Nanobody edits against a phage head closure protein

The target is a phage head closure protein from Hyphomicrobiales, or possibly one domain of it.

Target sequence: MTVFFIDPGRFRAPLALDVADLEPDGAGGLTGGWTETASFYGRVEPVAAGPRFAGDQFLEDTTHRITIRHRADVKAGMRLRKAGRHFAILSVHDPDESGRYLVCLAREEQL

Starting nanobody: QVQLQESGGGLVQPGGSLRLSCAASGTDISKNAMGWYRQAPGKERELVASIASDGSADYAESVEGRFTISRDNVKNTLYLQMNSLKPEDTAMYYCRDVRHKSWGQGTQVTVSS

Backbone model:
């Protein structure tokens, strides 16, 4: 239920949605870069260190919660970009199952 | 290969309305994320409205409730209906096909106070 406590402020951050360009070179990770597939506004909120007691490695890696209007094209494994900042999407869920919003739990990546 | 042609801009008084059109070729806009952007002199280009492949629309706060993005799949044309226009809406407006990283040439909207 913590996601129902989304700040009632407006979605003001311009975001780009990127999809990884997978390269088949077998280096054990994603390669080749990113392709922007959508742009929209959202709310980017830093989170304190997540509760380790959930036992999920993705919860420990979460640095930000990014809330956007509901849409079908946003999935884990994609990246949100705000100015020069990159946020790997770890999970996506509809916080109240109303079809109005999505909450993306994300890790900000250092270059 | 993708071509976008904006039209419908012009000079309008505050409170007036305009409808921008973006005729597309070389892509099926019903399946792509599309957007309208604007750039006023001396400012950065900003997203005004976007529409996802599922038809979900998103708007900048400054235009929400006044602007409506839509598309006509038969004509392969994206629209921006702009109502209650204000002097701060004065800008060059651009259509964008995000998937193909394509921009139109722009159409000028001028709202004189």
């Amino acid at each position: 239920m913590t996601v129902f406590f989304i700040d009632p402020g407006r979605f003001r951050a311009p975001l780009a949605l990127d999809v990884a360009d997978l390269e088949p070179d077998g280096a054990g990770g994603l390669t080749g870069g990113w392709t922007e597939t959508a742009s929209f506004y959202g709310r980017v909120e830093p989170v304190a260190a997540g509760p380790r007691f959930a036992g999920d490695q993705f919860l420990e890696d979460t640095t930000h919660r990014i809330t956007i209007r509901h849409r079908a094209d946003v999935k884990a494994g994609m990246r949100l970009r705000k100015a020069g900042r990159h946020f790997a999407i770890l999970s996506v869920h509809d916080p109240d199952e109303s079809g109005r919003y999505l909450v993306c739990l994300a890790r900000e990546e250092q270059l | 290969q993708v071509q976008l042609q904006e039209s419908g801009g012009g000079l309008v008084q505050p409170g007036g309305s305009l409808r921008l059109s973006c005729a597309a070729s070389g892509t099926d806009i019903s399946k792509n994320a599309m957007g309208w952007y604007r750039q006023a002199p001396g400012k950065e280009r900003e997203l005004v409205a976007s529409i996802a492949s599922d038809g979900s629309a998103d708007y900048a706060e400054s235009v929400e409730g006044r602007f409506t993005i839509s598309r006509d799949n038969v004509k392969n044309t994206l629209y921006l209906q702009m109502n209650s226009l204000k002097p701060e809406d004065t800008a060059m407006y651009y259509c964008r096909d995000v998937r193909h990283k394509s921009w139109g040439q722009g159409t000028q909207v001028t709202v004189s106070s």

The site centres on the target's strand from Thr35 to Tyr41, together with Arg69 and the loop from His70 to Asp73. Numbering is sequential along each chain, not by an antibody scheme. However plausible they seem, all structures and binding effects here are computed, not measured.

1. Q: Binder Lys31, in CDR1, has no steady contact with the target. Is K31S something I'd regret ordering?

A: Probably; predicted binding gets far worse. The candidate has no reliable placement on the target, a result the contacts do not explain.

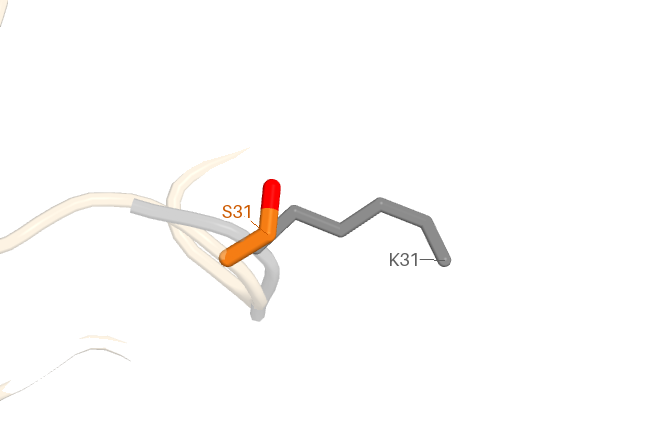
K31S, with the old side chain gray and the new one orange; target residues, blue in other close-ups, are too distant to appear. Throughout, dashed lines are the polar contacts of just the one model drawn; a bond that most other predictions lack is treated as absent in the text.

2. Q: Binder Asp54, in CDR2, hydrogen-bonds to the backbone of target Ala72. Does the D54N candidate bind more tightly than the best design so far?

A: No; predicted binding is far weaker, and no clear complex emerges. Asparagine is nearly the same size, so the charged carboxylate may be what suits this loop.

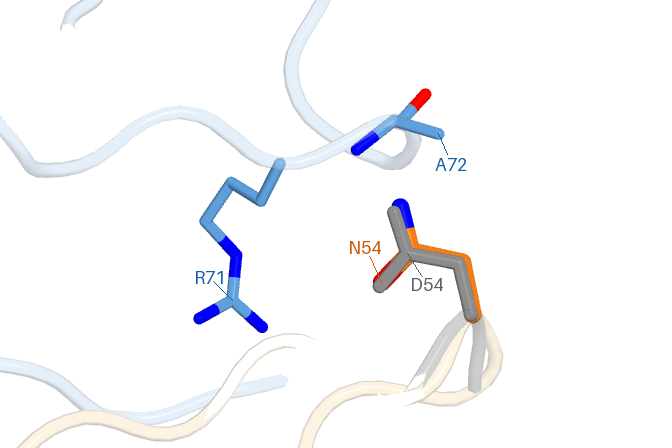
D54N overlaid on the earlier pose, near target Arg71 and Ala72.

3. Q: Binder Arg99, in CDR3, grazes target Glu36 and Thr37. Would R99Y tighten or loosen the grip?

A: Loosen it, the prediction says, leaving the placement uncertain. A positive charge near the target's acidic Glu36 may help even without close contact.

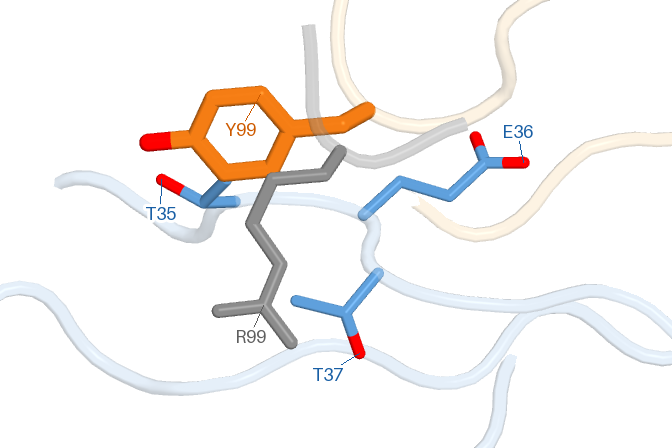
R99Y beside target Thr35, Glu36 and Thr37.

4. Q: Binder Ser50, in CDR2, hydrogen-bonds to the backbone of target Ser39. Would I regret ordering S50D?

A: Probably; modelled binding is much worse, with no dependable pose. Aspartate is larger, charged and unable to donate a hydrogen bond as serine does, so it may fit poorly against the strand.

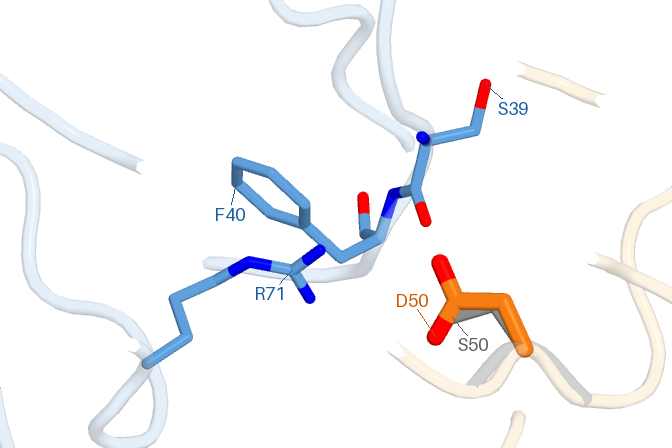
S50D overlaid on the earlier pose, near target Ser39, Phe40 and Arg71.

5. Q: In the binder's CDR2, Ala52 brushes target Arg71 and Asp73, and Ala57 brushes target Arg69. In CDR3, Arg96 forms a salt bridge with target Glu36. Does A52I+A57L+R96Y bind more tightly?

A: No; computed binding is far weaker, and the candidate cannot be placed reliably. The lost charge pair or the added bulk could be responsible.

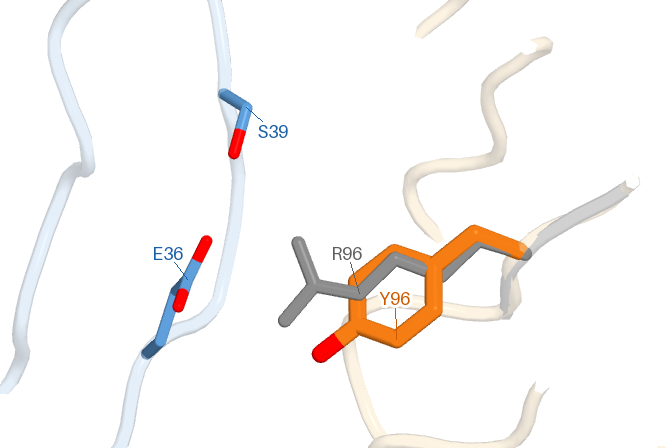
R96Y overlaid on the earlier pose, near target Glu36 and Ser39.

6. Q: Binder Asp58, in CDR2, rests against the target's Phe40, hydrogen-bonds to its Tyr41 backbone and forms a salt bridge with its Arg69. Would D58G tighten or loosen the grip?

A: Loosen it greatly, by prediction. No convincing pose remains, presumably because glycine has no side chain to make those contacts.

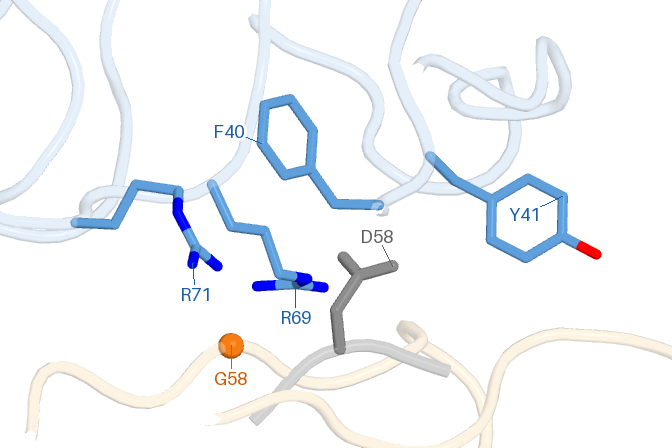
D58G beside target Phe40, Tyr41, Arg69 and Arg71.

7. Q: Binder Arg96 pairs with target Glu36. Is R96M alone an order I'd regret?

A: Probably; expected binding falls sharply, and the complex is poorly defined. Methionine is long and flexible but neutral, which suggests that the salt bridge matters.

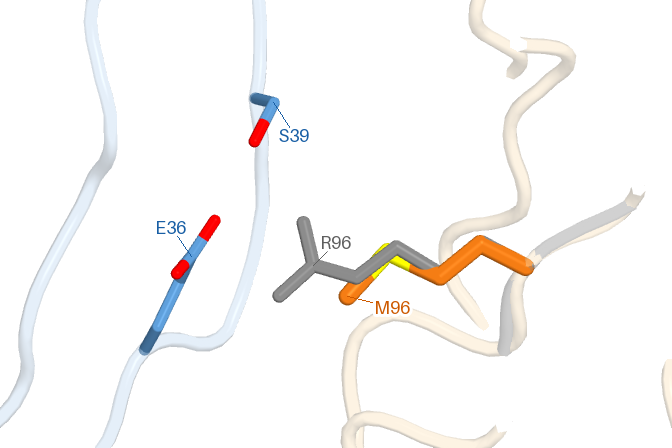
R96M overlaid on the earlier pose, near target Glu36 and Ser39.

8. Q: Binder Asp58 touches the ring of target Phe40 as well as bonding to target Tyr41 and Arg69. Does D58L bind more tightly?

A: No; predicted binding is much weaker, without a settled pose. Leucine could in principle pack against a ring, but that apparently cannot replace the polar bonds.

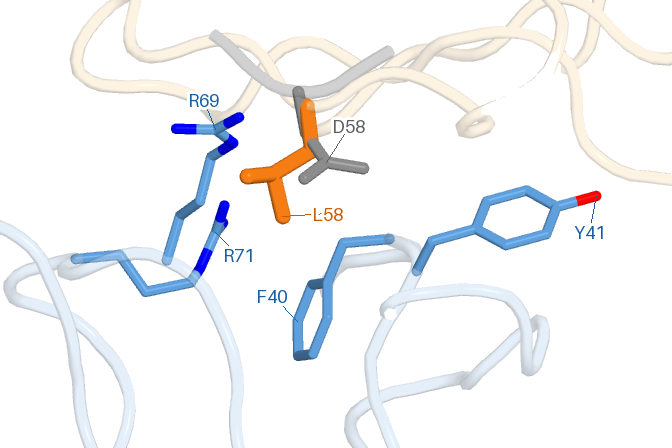
D58L beside target Phe40, Tyr41, Arg69 and Arg71.

9. Q: Binder Ala33, in CDR1, sits against target Ala38. Would A33S tighten or loosen the grip?

A: Tighten it, by a large predicted margin. Ser33 keeps the same contact, and binder Ser56 now lies against target Arg71. The hydroxyl shows no new hydrogen bond to the target, so the gain may come from a subtle shift in how the loops sit. A33S is carried forward.

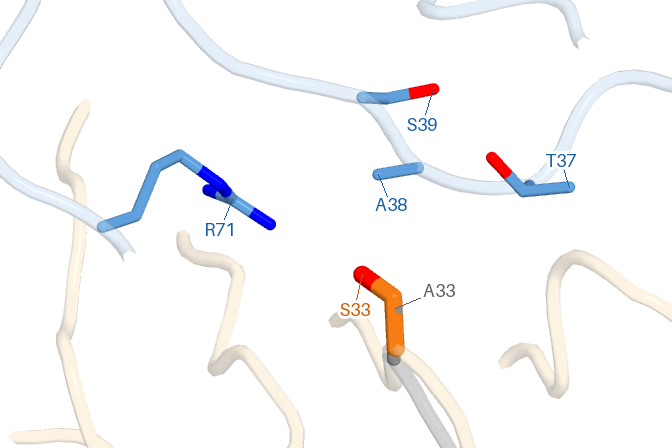
A33S beside target Thr37, Ala38, Ser39 and Arg71.

10. Q: Binder Ser50 and Asp54 bond to the backbones of target Ser39 and Ala72 respectively, while binder Arg99 skims target Glu36 and Thr37. Would I regret adding S50A+D54G+R99N?

A: Probably; computed binding is far worse than with A33S alone, and no trustworthy pose appears. Removing the hydrogen-bonding groups is a likely cause, though no edit is isolated.

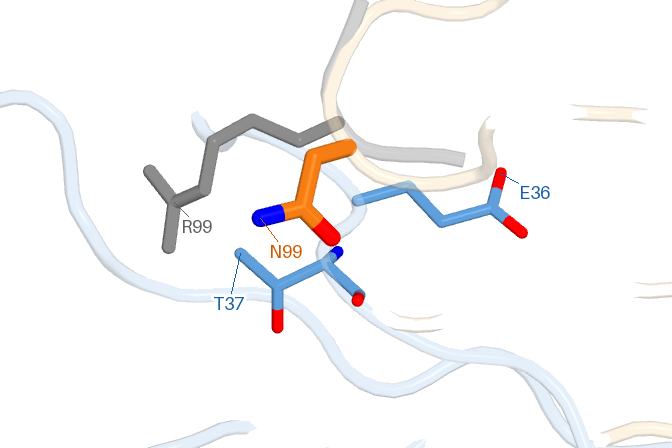
R99N overlaid on the earlier pose, near target Glu36 and Thr37.

11. Q: Binder Asp58 engages target Phe40, Tyr41 and Arg69, and its neighbour Tyr59 grazes the latter two. In CDR3, Val98 lies along target Glu36, Thr37 and Ala38. Does D58W+Y59R+V98Y bind more tightly than the best design so far?

A: No; modelled binding is far weaker, with the placement unresolved. Large rings may crowd the strand, and target Arg69 loses an acidic partner.

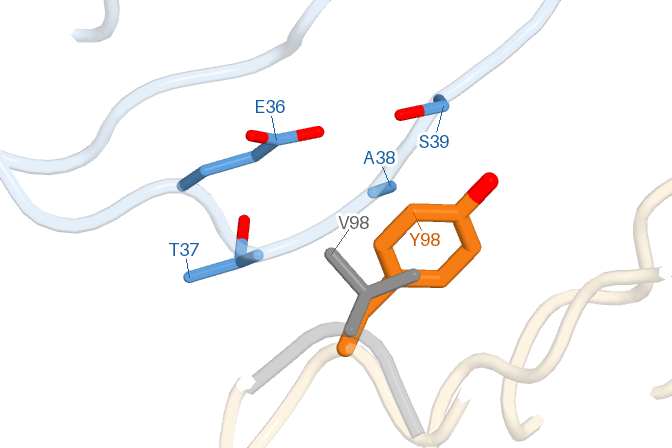
V98Y overlaid on the earlier pose, near target Glu36 through Ser39.

12. Q: Binder Ser53, in CDR2, has no steady target contact. Binder Val98 covers target Glu36 through Ala38, and binder Arg99 skims target Glu36 and Thr37. Would S53I+V98I+R99K tighten or loosen the grip?

A: Tighten it, according to the prediction. Ile98 extends the packing to target Ser39, Ile53 makes no lasting contact, and Lys99 only brushes target Thr35 and Glu36. The extra carbon at 98 is a plausible reason, but its share is not isolated. All three edits join A33S in the best design so far.

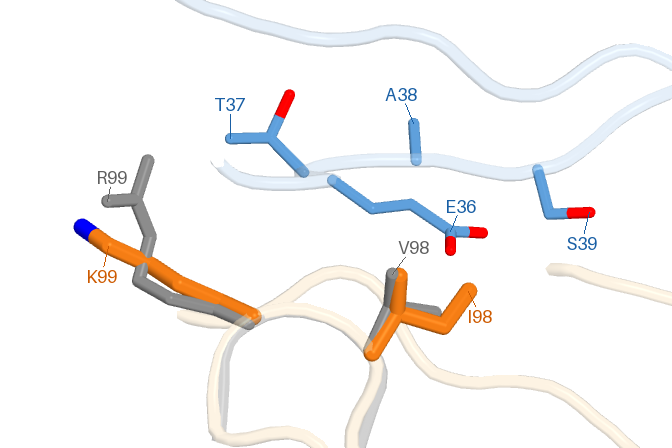
V98I+R99K beside target Glu36 through Ser39.

13. Q: Binder Ile53 lacks a steady contact, binder Ala57 grazes target Arg69, and binder Lys99 grazes target Thr35 and Glu36. Is I53P+A57I+K99R something I'd regret ordering?

A: Probably; predicted binding gets far worse. Pro53 and Ile57 hold no steady contact, and Arg99 touches as lightly as lysine. Binder Ser33 gains a hydrogen bond to the target's Thr37 backbone, but binder Ile98 loses target Ser39. Proline or the bulkier residue at 57 may distort CDR2.

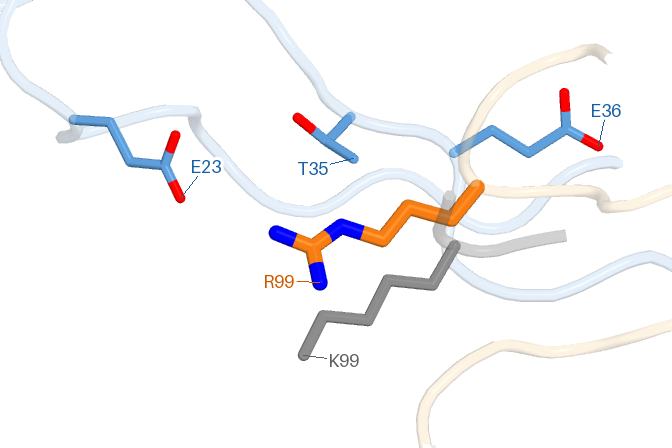
K99R beside target Glu23, Thr35 and Glu36.

14. Q: Binder Ser30, in CDR1, has no steady contact, while binder Ala57 skims target Arg69 and binder Lys99 skims target Thr35 and Glu36. Does S30N+A57T+K99R bind more tightly?

A: No; computed binding is weaker. Asn30 and Thr57 make no lasting contact, Arg99 settles against target Thr35 and Thr37, and binder Ser33 bonds to the target's Thr37 backbone. These added contacts do not explain the decline.

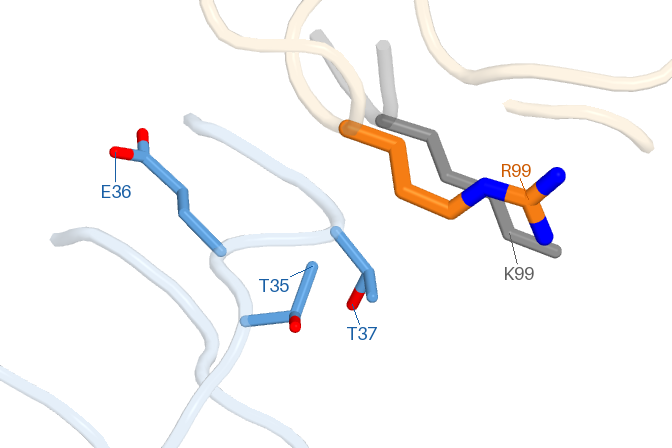
K99R beside target Thr35, Glu36 and Thr37.

15. Q: Binder Asp58 still holds target Phe40, Tyr41 and Arg69. Would D58M tighten or loosen the grip?

A: Loosen it greatly in the model, leaving no credible pose. Like glycine and leucine, methionine cannot form the salt bridge, and its flexibility seems no compensation.

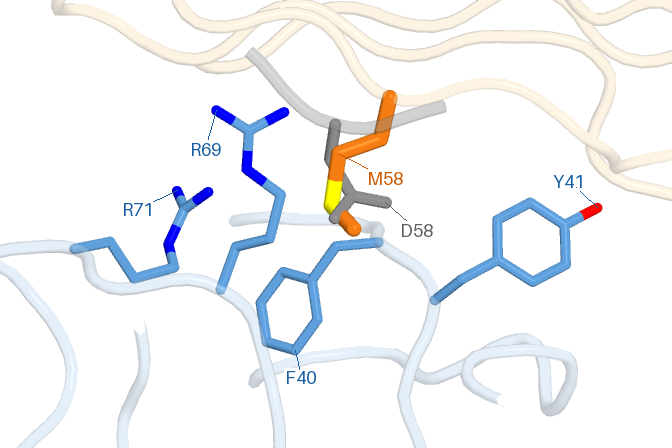
D58M beside target Phe40, Tyr41, Arg69 and Arg71.

16. Q: Binder Ser50 bonds to the target's Ser39 backbone, binder Tyr59 brushes target Tyr41 and Arg69, and binder Ile98 covers target Glu36 through Ser39. Would I regret ordering S50Y+Y59M+I98H?

A: Probably; expected binding is much worse, and the placement is unclear. Tyrosine may be too large at 50, and polar histidine may pack poorly at 98, but the effects cannot be separated.

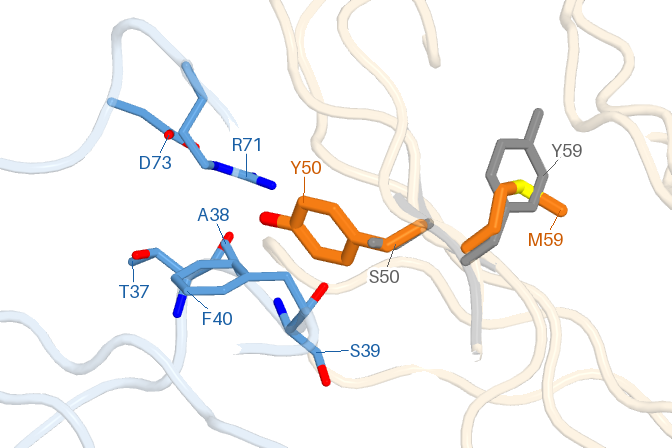
S50Y+Y59M overlaid on the earlier pose, near target Thr37 through Phe40, Arg71 and Asp73.

17. Q: Binder Ala52 grazes target Arg71 and Asp73, binder Asp58 engages target Phe40, Tyr41 and Arg69, and binder Ile98 lines the strand. Does A52D+D58E+I98K bind more tightly?

A: No; predicted binding is far weaker, with no well-defined complex. Glutamate keeps the charge at 58 but may reach too far, and the new charges at 52 and 98 may be costly to bury.

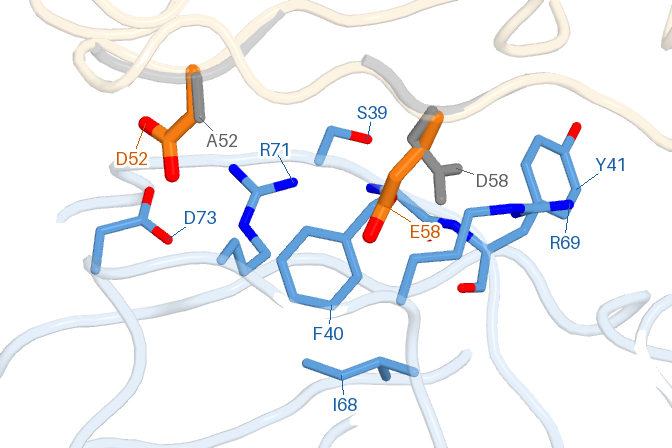
A52D+D58E overlaid on the earlier pose, near target Ser39 through Tyr41, Arg69, Arg71 and Asp73.

18. Q: Binder Ser33 sits against target Ala38. Would S33R tighten or loosen the grip?

A: Loosen it, by a wide predicted margin, and no reliable pose is found. A space that accepts alanine and serine is probably too tight for arginine, which target Arg71 may also repel.

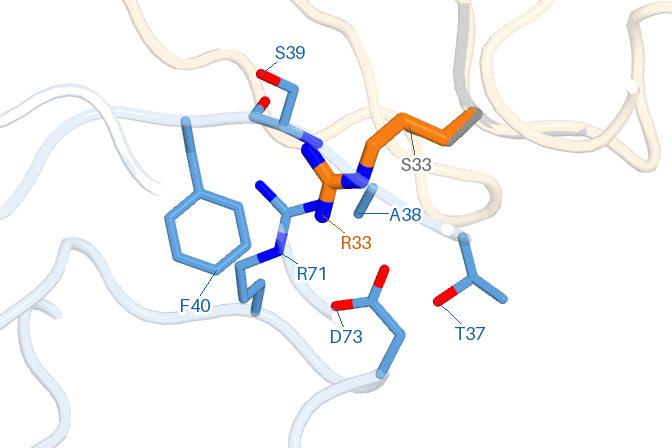
S33R overlaid on the earlier pose, near target Thr37 through Phe40, Arg71 and Asp73.

The best design overall is A33S+S53I+V98I+R99K. It is predicted to bind far better than the starting nanobody, with moderate confidence in the modelled interface.

Final sequence: QVQLQESGGGLVQPGGSLRLSCAASGTDISKNSMGWYRQAPGKERELVASIAIDGSADYAESVEGRFTISRDNVKNTLYLQMNSLKPEDTAMYYCRDIKHKSWGQGTQVTVSS

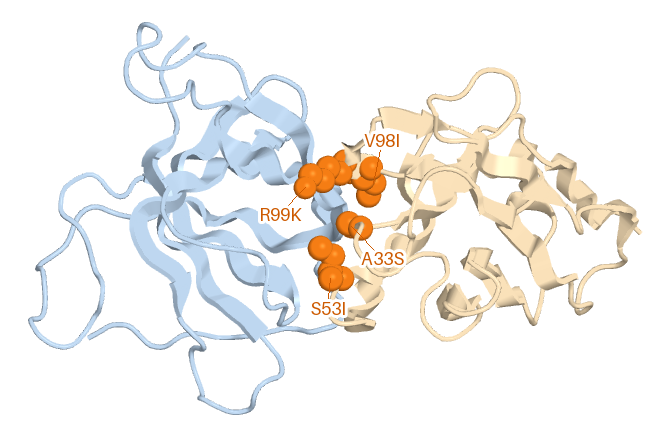
The whole final complex, with the target pale blue, the binder pale orange and the changed side chains as orange spheres.

The predictions favor a binder that fits closely along the target's strand, with a small residue at 33, serine being the best tried, and a branched aliphatic one at 98. They also favor keeping the binder's polar anchors: Ser50 and Asp54 for the target backbone, Asp58 for target Phe40, Tyr41 and Arg69, and Arg96 for target Glu36.

The unedited framework carries part of the modelled interface too. Binder Tyr37 hydrogen-bonds to target Ser39, binder Leu47 lies along target Ser39 through Tyr41, and binder Ala60 meets target Tyr41. Binder Glu61 and Glu64 pair with target Arg12 and Arg69 respectively.

The predictions disfavor removing the charge at binder positions 31, 54, 58 or 96, placing tyrosine at 99, and putting large or charged side chains at 33 or 50. Aromatic or charged residues at 98 and larger ones at 57 also look risky, though they appear only alongside other edits.